# Recognition of a YCII-related protein by a nanobody

The site on this YCII-related domain-containing protein from Gammaproteobacteria posed a problem of mixed chemistry. Its largely helical surface set acidic and basic side chains among small nonpolar ones, so a binder had to accommodate both charges while finding something to pack against.

Target: MDYFAIVCFDVAESADGRAKAGEEHRQRLRDLEAEGRLLTAGPLPRTDAYGRITEGYQGSIIIAAFDSLESARQWAKVDPYNAEGVYMETAVYPYKKVF

Starting nanobody: QVQLVESGGGLVQPGGSLRLSCAASGFKFSAVWMNWVRQPPGKGLEWVSDINQNSREITYADSVEGRFTIIRDNDKKMVYLQMTSLKTEDTAVYYCARGGGGPDGNKTLKYLKYEGQGTQVTVSS

In silico complex, binder last:
């Protein structure tokens, strides 16, 4: 397996969807972690015009191991956040762990 | 309130055509992937097709590729399934669903959201 970076970009008002689907979403990450496949994951906080961290999120980054680019894209695609309209876009890149 | 209302089913001979419709309300339709899923008589759900928010990514189950076309209209909040060259094996109740789809049924069907009653398609000579 190789690492892939899954970079997700939220819709403008994603808080309700994140609240509704959040536990099911986190369980998918716990499953990867239990398999030893999760390098890191976390949401990206919003910032104000001065760059200060504010309420809510503008995206997520997940770095985890998959058999292929296609399997990583499919795993990201079926996320329950996509049924609740949390992400407007998801991009997946191969990731090389250097540190 | 989230609603999905499927329509357009009916009785058709093999080789015939039908167009199914799904009217959506109560959620940000343009923000979600949409799917068609079907349940053949006496069987479980099987995934048919999906379409992303802007129609740039569309996939089909192998059994329907080349015969069925999924279409979405974000302004009208509608999803369609244009079916041609229908076979008796296509007999099923058809549902639309929100979420990301794909050919790996166990991984896909689990996270799809179903709110409609479905529409019956019967293909019989």
């Amino acid at each position: 397996m190789d690492y892939f970076a899954i970079v997700c970009f939220d819709v403008a008002e994603s808080a309700d969807g994140r609240a509704k689907a959040g536990e099911e979403h986190r369980q998918r990450l716990r499953d990867l972690e239990a398999e030893g496949r999760l390098l890191t994951a976390g949401p990206l906080p919003r910032t104000d015009a001065y760059g200060r961290i504010t309420e809510g999120y503008q995206g997520s980054i997940i770095i985890a191991a998959f058999d292929s680019l296609e399997s990583a894209r499919q795993w990201a695609k079926v996320d329950p956040y996509n049924a609740e309209g949390v992400y407007m876009e998801t991009a997946v890149y191969p990731y090389k762990k250097v540190f | 309130q989230v609603q999905l209302v499927e329509s357009g089913g009916g009785l058709v001979q093999p080789g015939g055509s039908l167009r199914l419709s799904c009217a959506a309300s109560g959620f940000k339709f343009s923000a979600v992937w949409m799917n068609w899923v079907r349940q053949p008589p006496g069987k479980g759900l099987e995934w048919v097709s999906d379409i992303n928010q802007n129609s740039r990514e569309i996939t089909y189950a192998d059994s329907v590729e080349g015969r069925f076309t999924i279409i979405r209209d974000n302004d009208k909040k509608m999803v369609y399934l244009q079916m041609t060259s229908l076979k008796t094996e296509d007999t099923a109740v058809y549902y639309c669903a929100r979420g990301g789809g794909g050919p790996d049924g166990n991984k896909t069907l689990k996270y799809l959201k179903y709110e409609g009653q479905g529409t019956q398609v019967t293909v019989s000579s």

All structures and effects on binding were a model's predictions, presumably reasonable but never measured. Residues are numbered sequentially along each chain, not by an antibody scheme. Every mutation was made in the working design, the best nanobody so far.

## 1. Lys107 to Leu

Lys107 only grazed target Val78. In the model, its mutation to Leu appeared to improve binding, and the variant became the working design. Leucine packed against target Gln74 and Val78, probably suiting the nonpolar valine better than a charged residue had. Elsewhere, binder Val32 and Trp33 gained packing, while binder Lys113 lost some.

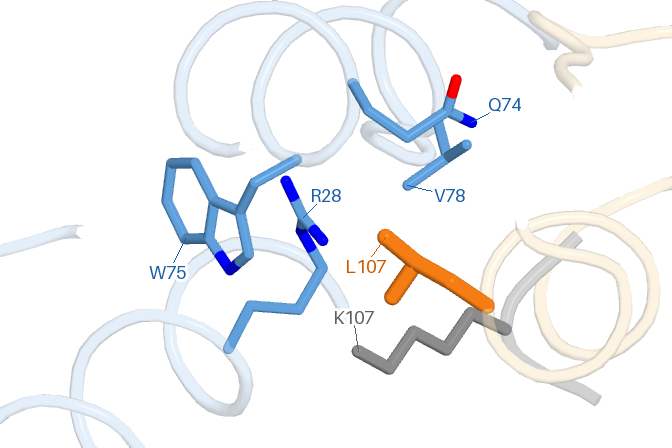
Lys107 to Leu, with the old side chain gray, the new one orange, and target Arg28, Gln74, Trp75 and Val78 blue. In every panel, a dashed line is a polar contact in that particular model; the text follows the consensus of the predictions, so the two can differ.

## 2. Asp50 to Gln, Arg98 to Lys, Asp104 to His, Thr108 to Tyr

Asp50 formed a salt bridge with target Lys77. Arg98 formed another with target Glu84 and hydrogen-bonded to the neighboring Ala83 backbone. Asp104 brushed target Gln74, to which Thr108 hydrogen-bonded. From what the model said, these mutations likely diminished binding greatly. No reliable pose emerged. Disrupted charge pairing was a plausible cause, but no mutation could be singled out.

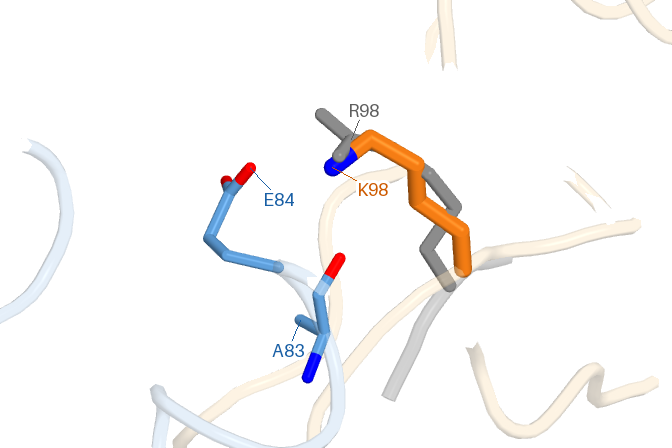
Arg98 to Lys, overlaid on the earlier pose, with target Ala83 and Glu84.

## 3. Gly102 to Pro

Gly102 scarcely met target Gln74. The proline variant's predicted grip loosened sharply. Proline rested against target Lys77, but binder Val32 lost its packing with target Ala83 and Glu84, as did binder Arg98 with that alanine. The ring may have denied the loop a shape that glycine allowed.

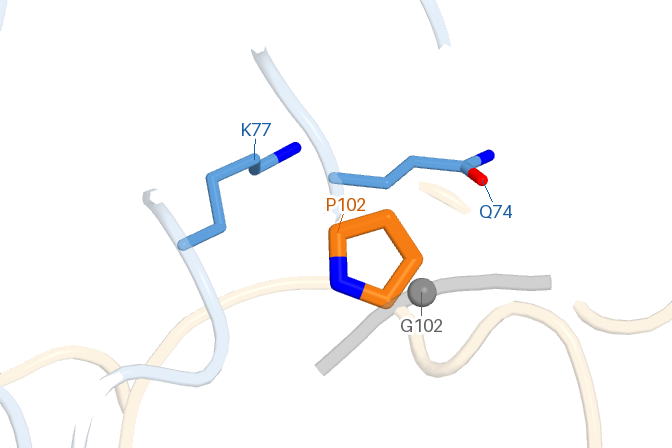
Gly102 to Pro, with target Gln74 and Lys77.

## 4. Val32 to Ser, Gly99 to Trp, Gly101 to Gln, Gly102 to Arg

Val32 lay against target Ala83 and Glu84, and Gly99 skimmed target Asn82 and Ala83. The Gly101 backbone hydrogen-bonded to target Gln74 and Lys77, while Gly102 grazed that glutamine. The mutations left the nanobody a much weaker predicted binder. It could not be placed with confidence, perhaps because bulky replacements for the glycines crowded the loop.

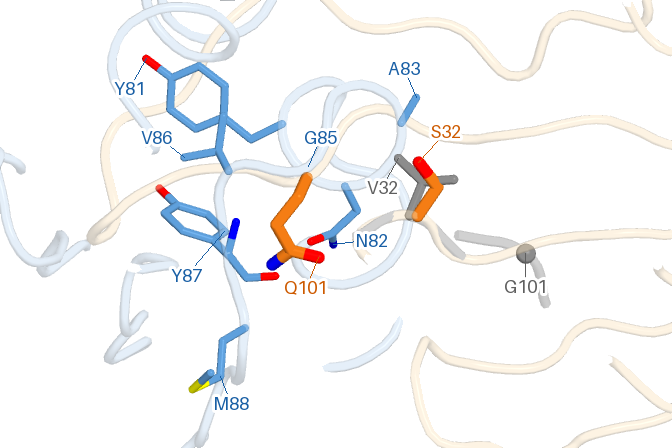
Val32 to Ser and Gly101 to Gln, overlaid on the earlier pose, with target residues including Asn82, Ala83 and Tyr87.

## 5. Lys28 to Arg, Thr59 to Asp, Gly100 to Ala, Pro103 to Lys

Lys28 formed a salt bridge with target Glu13, and Thr59 hydrogen-bonded to target Lys77. Gly100 lightly touched target Lys77, Val78 and Asn82, as Pro103 did target Gln74. Computed affinity rose relative to the working design, and all four mutations were carried forward.

Binder Arg28 hydrogen-bonded to the backbones of target Glu13 and Gly85. Asp59 formed a salt bridge with target Lys77, against which Ala100 now packed, while Lys103 remained peripheral. Binder Gln53 also gained packing with target Met88. Fuller engagement of the target lysine may have helped, although this variant could not apportion the credit.

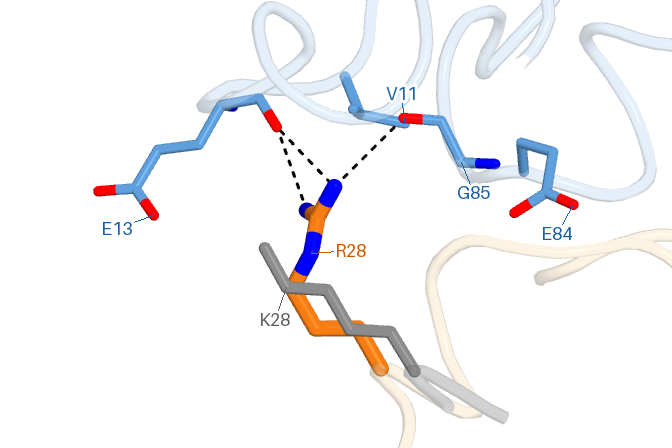
Lys28 to Arg, with target Val11, Glu13, Glu84 and Gly85.

## 6. Arg28 to Tyr, Asp59 to Glu, Arg98 to Gly, Tyr111 to Trp

Binder Arg28 bonded to the target backbone at Glu13 and Gly85. Asp59 and Arg98 paired with target Lys77 and Glu84, respectively, and Tyr111 lay across target Glu24, Arg28 and Pro80. Together the mutations appeared to impair modelled binding severely. No dependable structure resulted. Losing the Arg98 side chain was one plausible, but unisolated, cause.

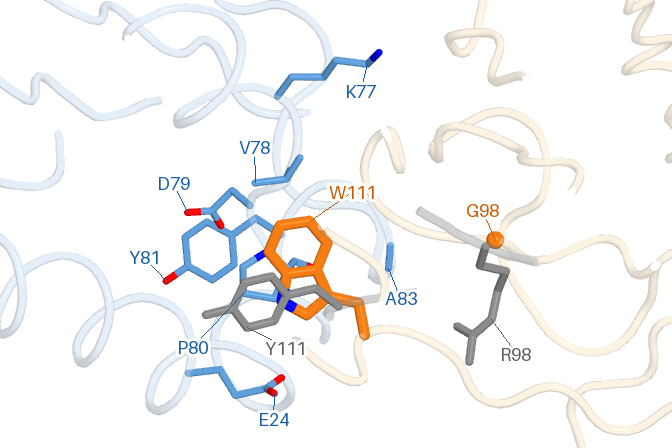
Tyr111 to Trp and Arg98 to Gly, overlaid on the earlier pose, with target residues including Glu24, Pro80 and Ala83.

## 7. Gly102 to Val, Lys103 to Leu, Tyr111 to Phe, Lys113 to Tyr

Gly102 skimmed target Gln74, Lys77 and Val78, and Lys103 brushed the same glutamine. Tyr111 covered target Glu24, Arg28 and Pro80, while Lys113 formed a salt bridge with that glutamate. According to the model, the mutations likely diminished binding greatly. The pose became uncertain, possibly through loss of the charge pair or of loop flexibility.

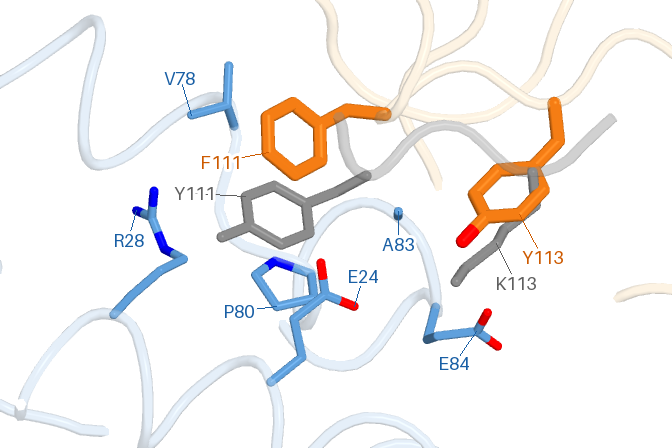
Tyr111 to Phe and Lys113 to Tyr, with target residues including Glu24, Arg28 and Pro80.

## 8. Asp59 to Ser

Asp59 paired with the charge of target Lys77. The serine variant's computed grip loosened. Serine hydrogen-bonded to the lysine, but a neutral hydroxyl presumably attracted it less than a carboxylate had.

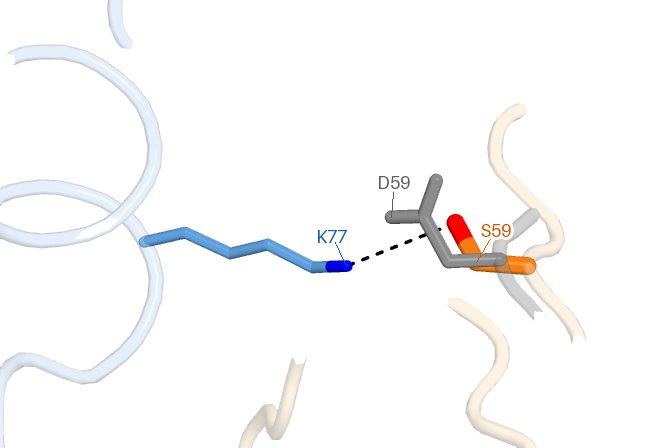
Asp59 to Ser, with target Lys77.

## 9. Ala100 to Val

Ala100 sat against target Lys77. Mutation to Val left the nanobody a far weaker binder in the prediction. No trustworthy pose was found, suggesting that the space admitted a methyl group but not a branched side chain.

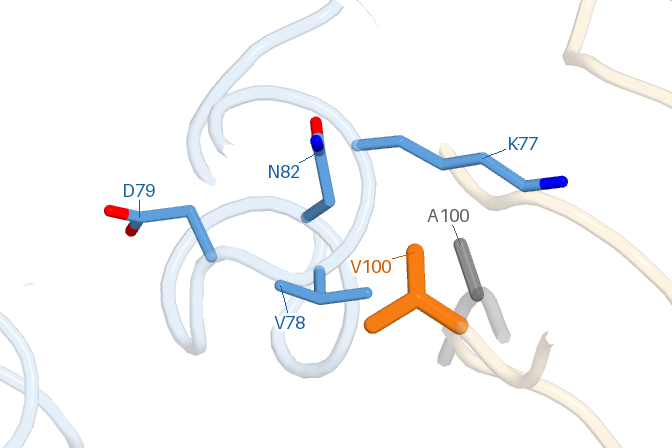
Ala100 to Val, with target Lys77, Val78, Asp79 and Asn82.

## 10. Asp59 to Thr

This mutation restored the starting threonine in place of the aspartate paired with target Lys77. Predicted affinity fell steeply. A hydrogen bond replaced the salt bridge, and binder Gln53 lost its packing with target Met88. As with serine, the missing charge probably mattered.

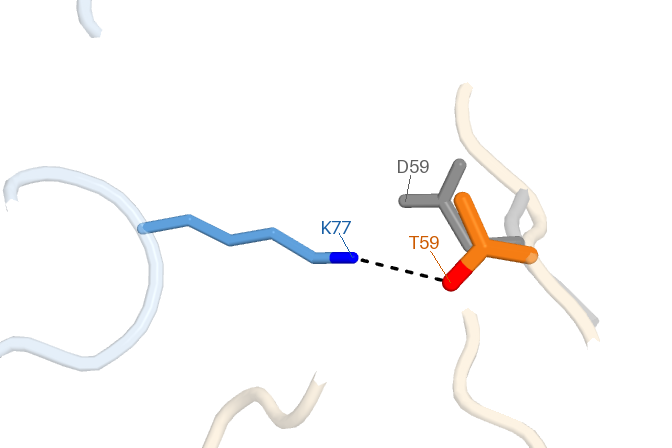
Asp59 to Thr, with target Lys77.

## 11. Gly102 to Leu

Gly102 made only glancing contact with target Gln74, Lys77 and Val78. Mutation to Leu appeared to impair binding in the model, even though leucine packed against target Gln74 and Val78. Taken with the proline variant, this suggested that glycine's backbone freedom outweighed added contact.

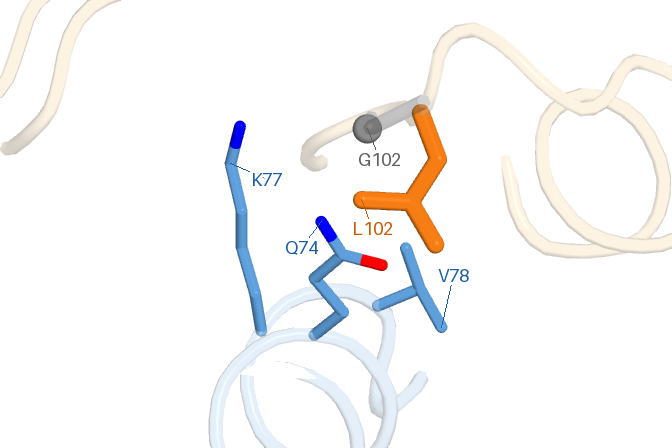
Gly102 to Leu, with target Gln74, Lys77 and Val78.

## 12. Gln53 to Met

Gln53 hydrogen-bonded to the backbone of target Tyr87 and leaned on target Met88. The model indicated that mutation to Met likely diminished binding greatly. Methionine kept the packing but lost the hydrogen bond, implying that the amide was the valuable feature.

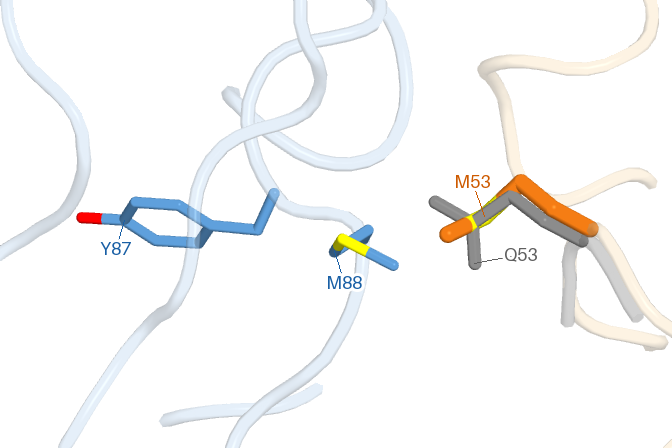
Gln53 to Met, with target Tyr87 and Met88.

## 13. Gly101 to Ser

The Gly101 backbone hydrogen-bonded to target Lys77. The serine variant's predicted grip tightened, and it became the working design. Serine gave up that bond and merely brushed target Val78. However, binder Lys103 gained a backbone hydrogen bond to target Gln74, and binder Asn106 and Thr108 settled against target Gln74 and Val78, respectively. The benefit probably came indirectly, through loop shape.

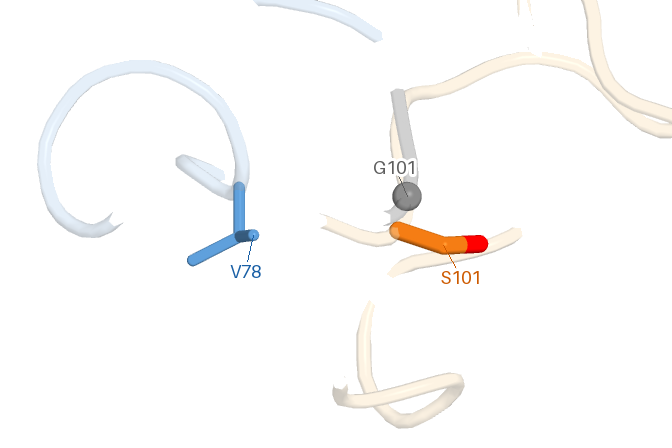
Gly101 to Ser, with target Val78.

## 14. Ser101 to Arg

Ser101 hardly reached target Val78. Mutation to Arg left the nanobody a much weaker predicted binder. The backbone bond to target Lys77 returned, but packing was lost between binder Asn106 and target Gln74, and between binder Tyr111 and target Glu24. The long, charged side chain may have displaced the loop.

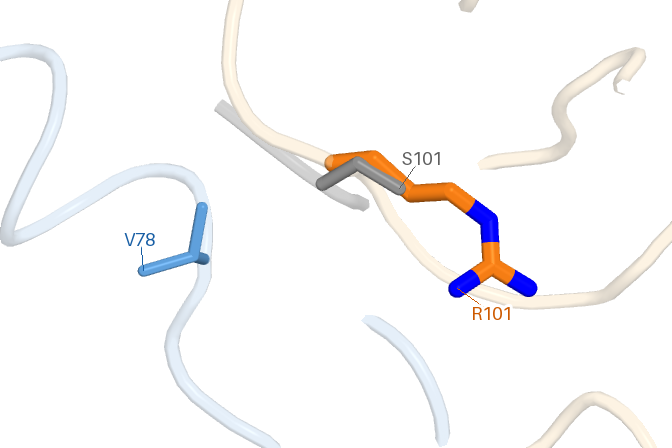
Ser101 to Arg, with target Val78.

## 15. Asp59 to Thr alongside Ser101

Asp59 still formed its salt bridge with target Lys77. With threonine substituted, computed affinity fell far below that of the working design. Threonine now scarcely reached the lysine, and binder Lys103 lost its bond to target Gln74. A new backbone bond from binder Ser101 to target Lys77 apparently could not offset these losses.

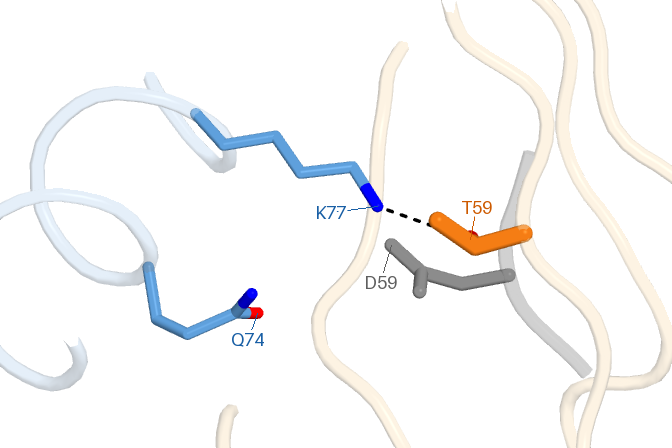
Asp59 to Thr, with target Gln74 and Lys77.

## 16. Val32 to Leu

Val32 nestled against target Ala83 and Glu84. Mutation to Leu appeared to impair predicted binding severely. The model found no convincing arrangement, perhaps because the longer side chain overfilled a close fit.

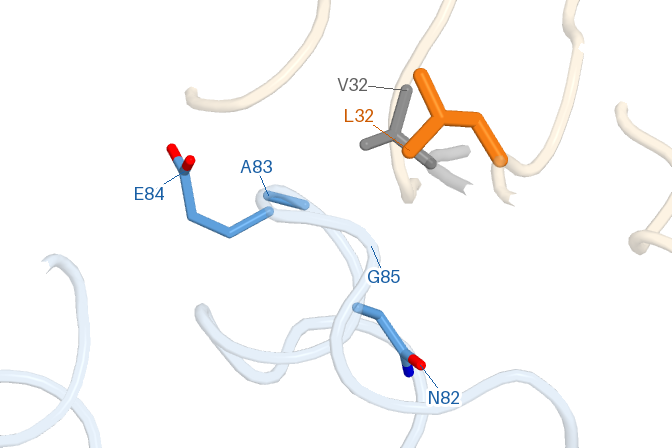
Val32 to Leu, with target Asn82, Ala83, Glu84 and Gly85.

## The resulting design

Variant 13 was the best overall, with far better predicted binding than the starting nanobody. It carried Lys28 to Arg, Thr59 to Asp, Gly100 to Ala, Gly101 to Ser, Pro103 to Lys and Lys107 to Leu.

Final nanobody: QVQLVESGGGLVQPGGSLRLSCAASGFRFSAVWMNWVRQPPGKGLEWVSDINQNSREIDYADSVEGRFTIIRDNDKKMVYLQMTSLKTEDTAVYYCARGASGKDGNLTLKYLKYEGQGTQVTVSS

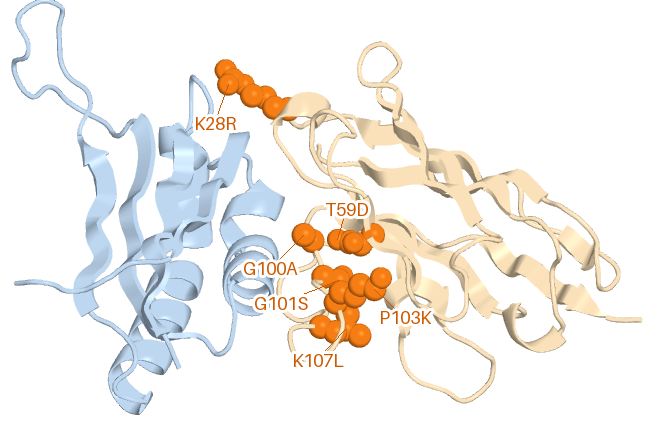
The final complex, with the target pale blue, the binder pale orange, and side chains differing from the start as orange spheres.

## What the target wanted

The predictions favored surrounding target Lys77 with carboxylates from binder Asp50 and Asp59 and packing from binder Trp33 and Ala100. They also favored an amide at binder position 53 for the backbone of target Tyr87, a compact valine at 32 against target Ala83 and Glu84, and leucine over lysine at 107.

Binder Arg98 and Lys113 paired with target Glu84 and Glu24, respectively, and binder Tyr111 supplied aromatic packing around target Pro80. These positions, like binder Asp50, were mutated only in groups, so their individual worth remained uncertain.

In the binder's long loop, the predictions favored small residues: alanine at 100, serine at 101 and glycine at 102. They argued against enlarging these or Val32, neutralizing Asp59, or trading the hydrogen bond of Gln53 for nonpolar contact alone.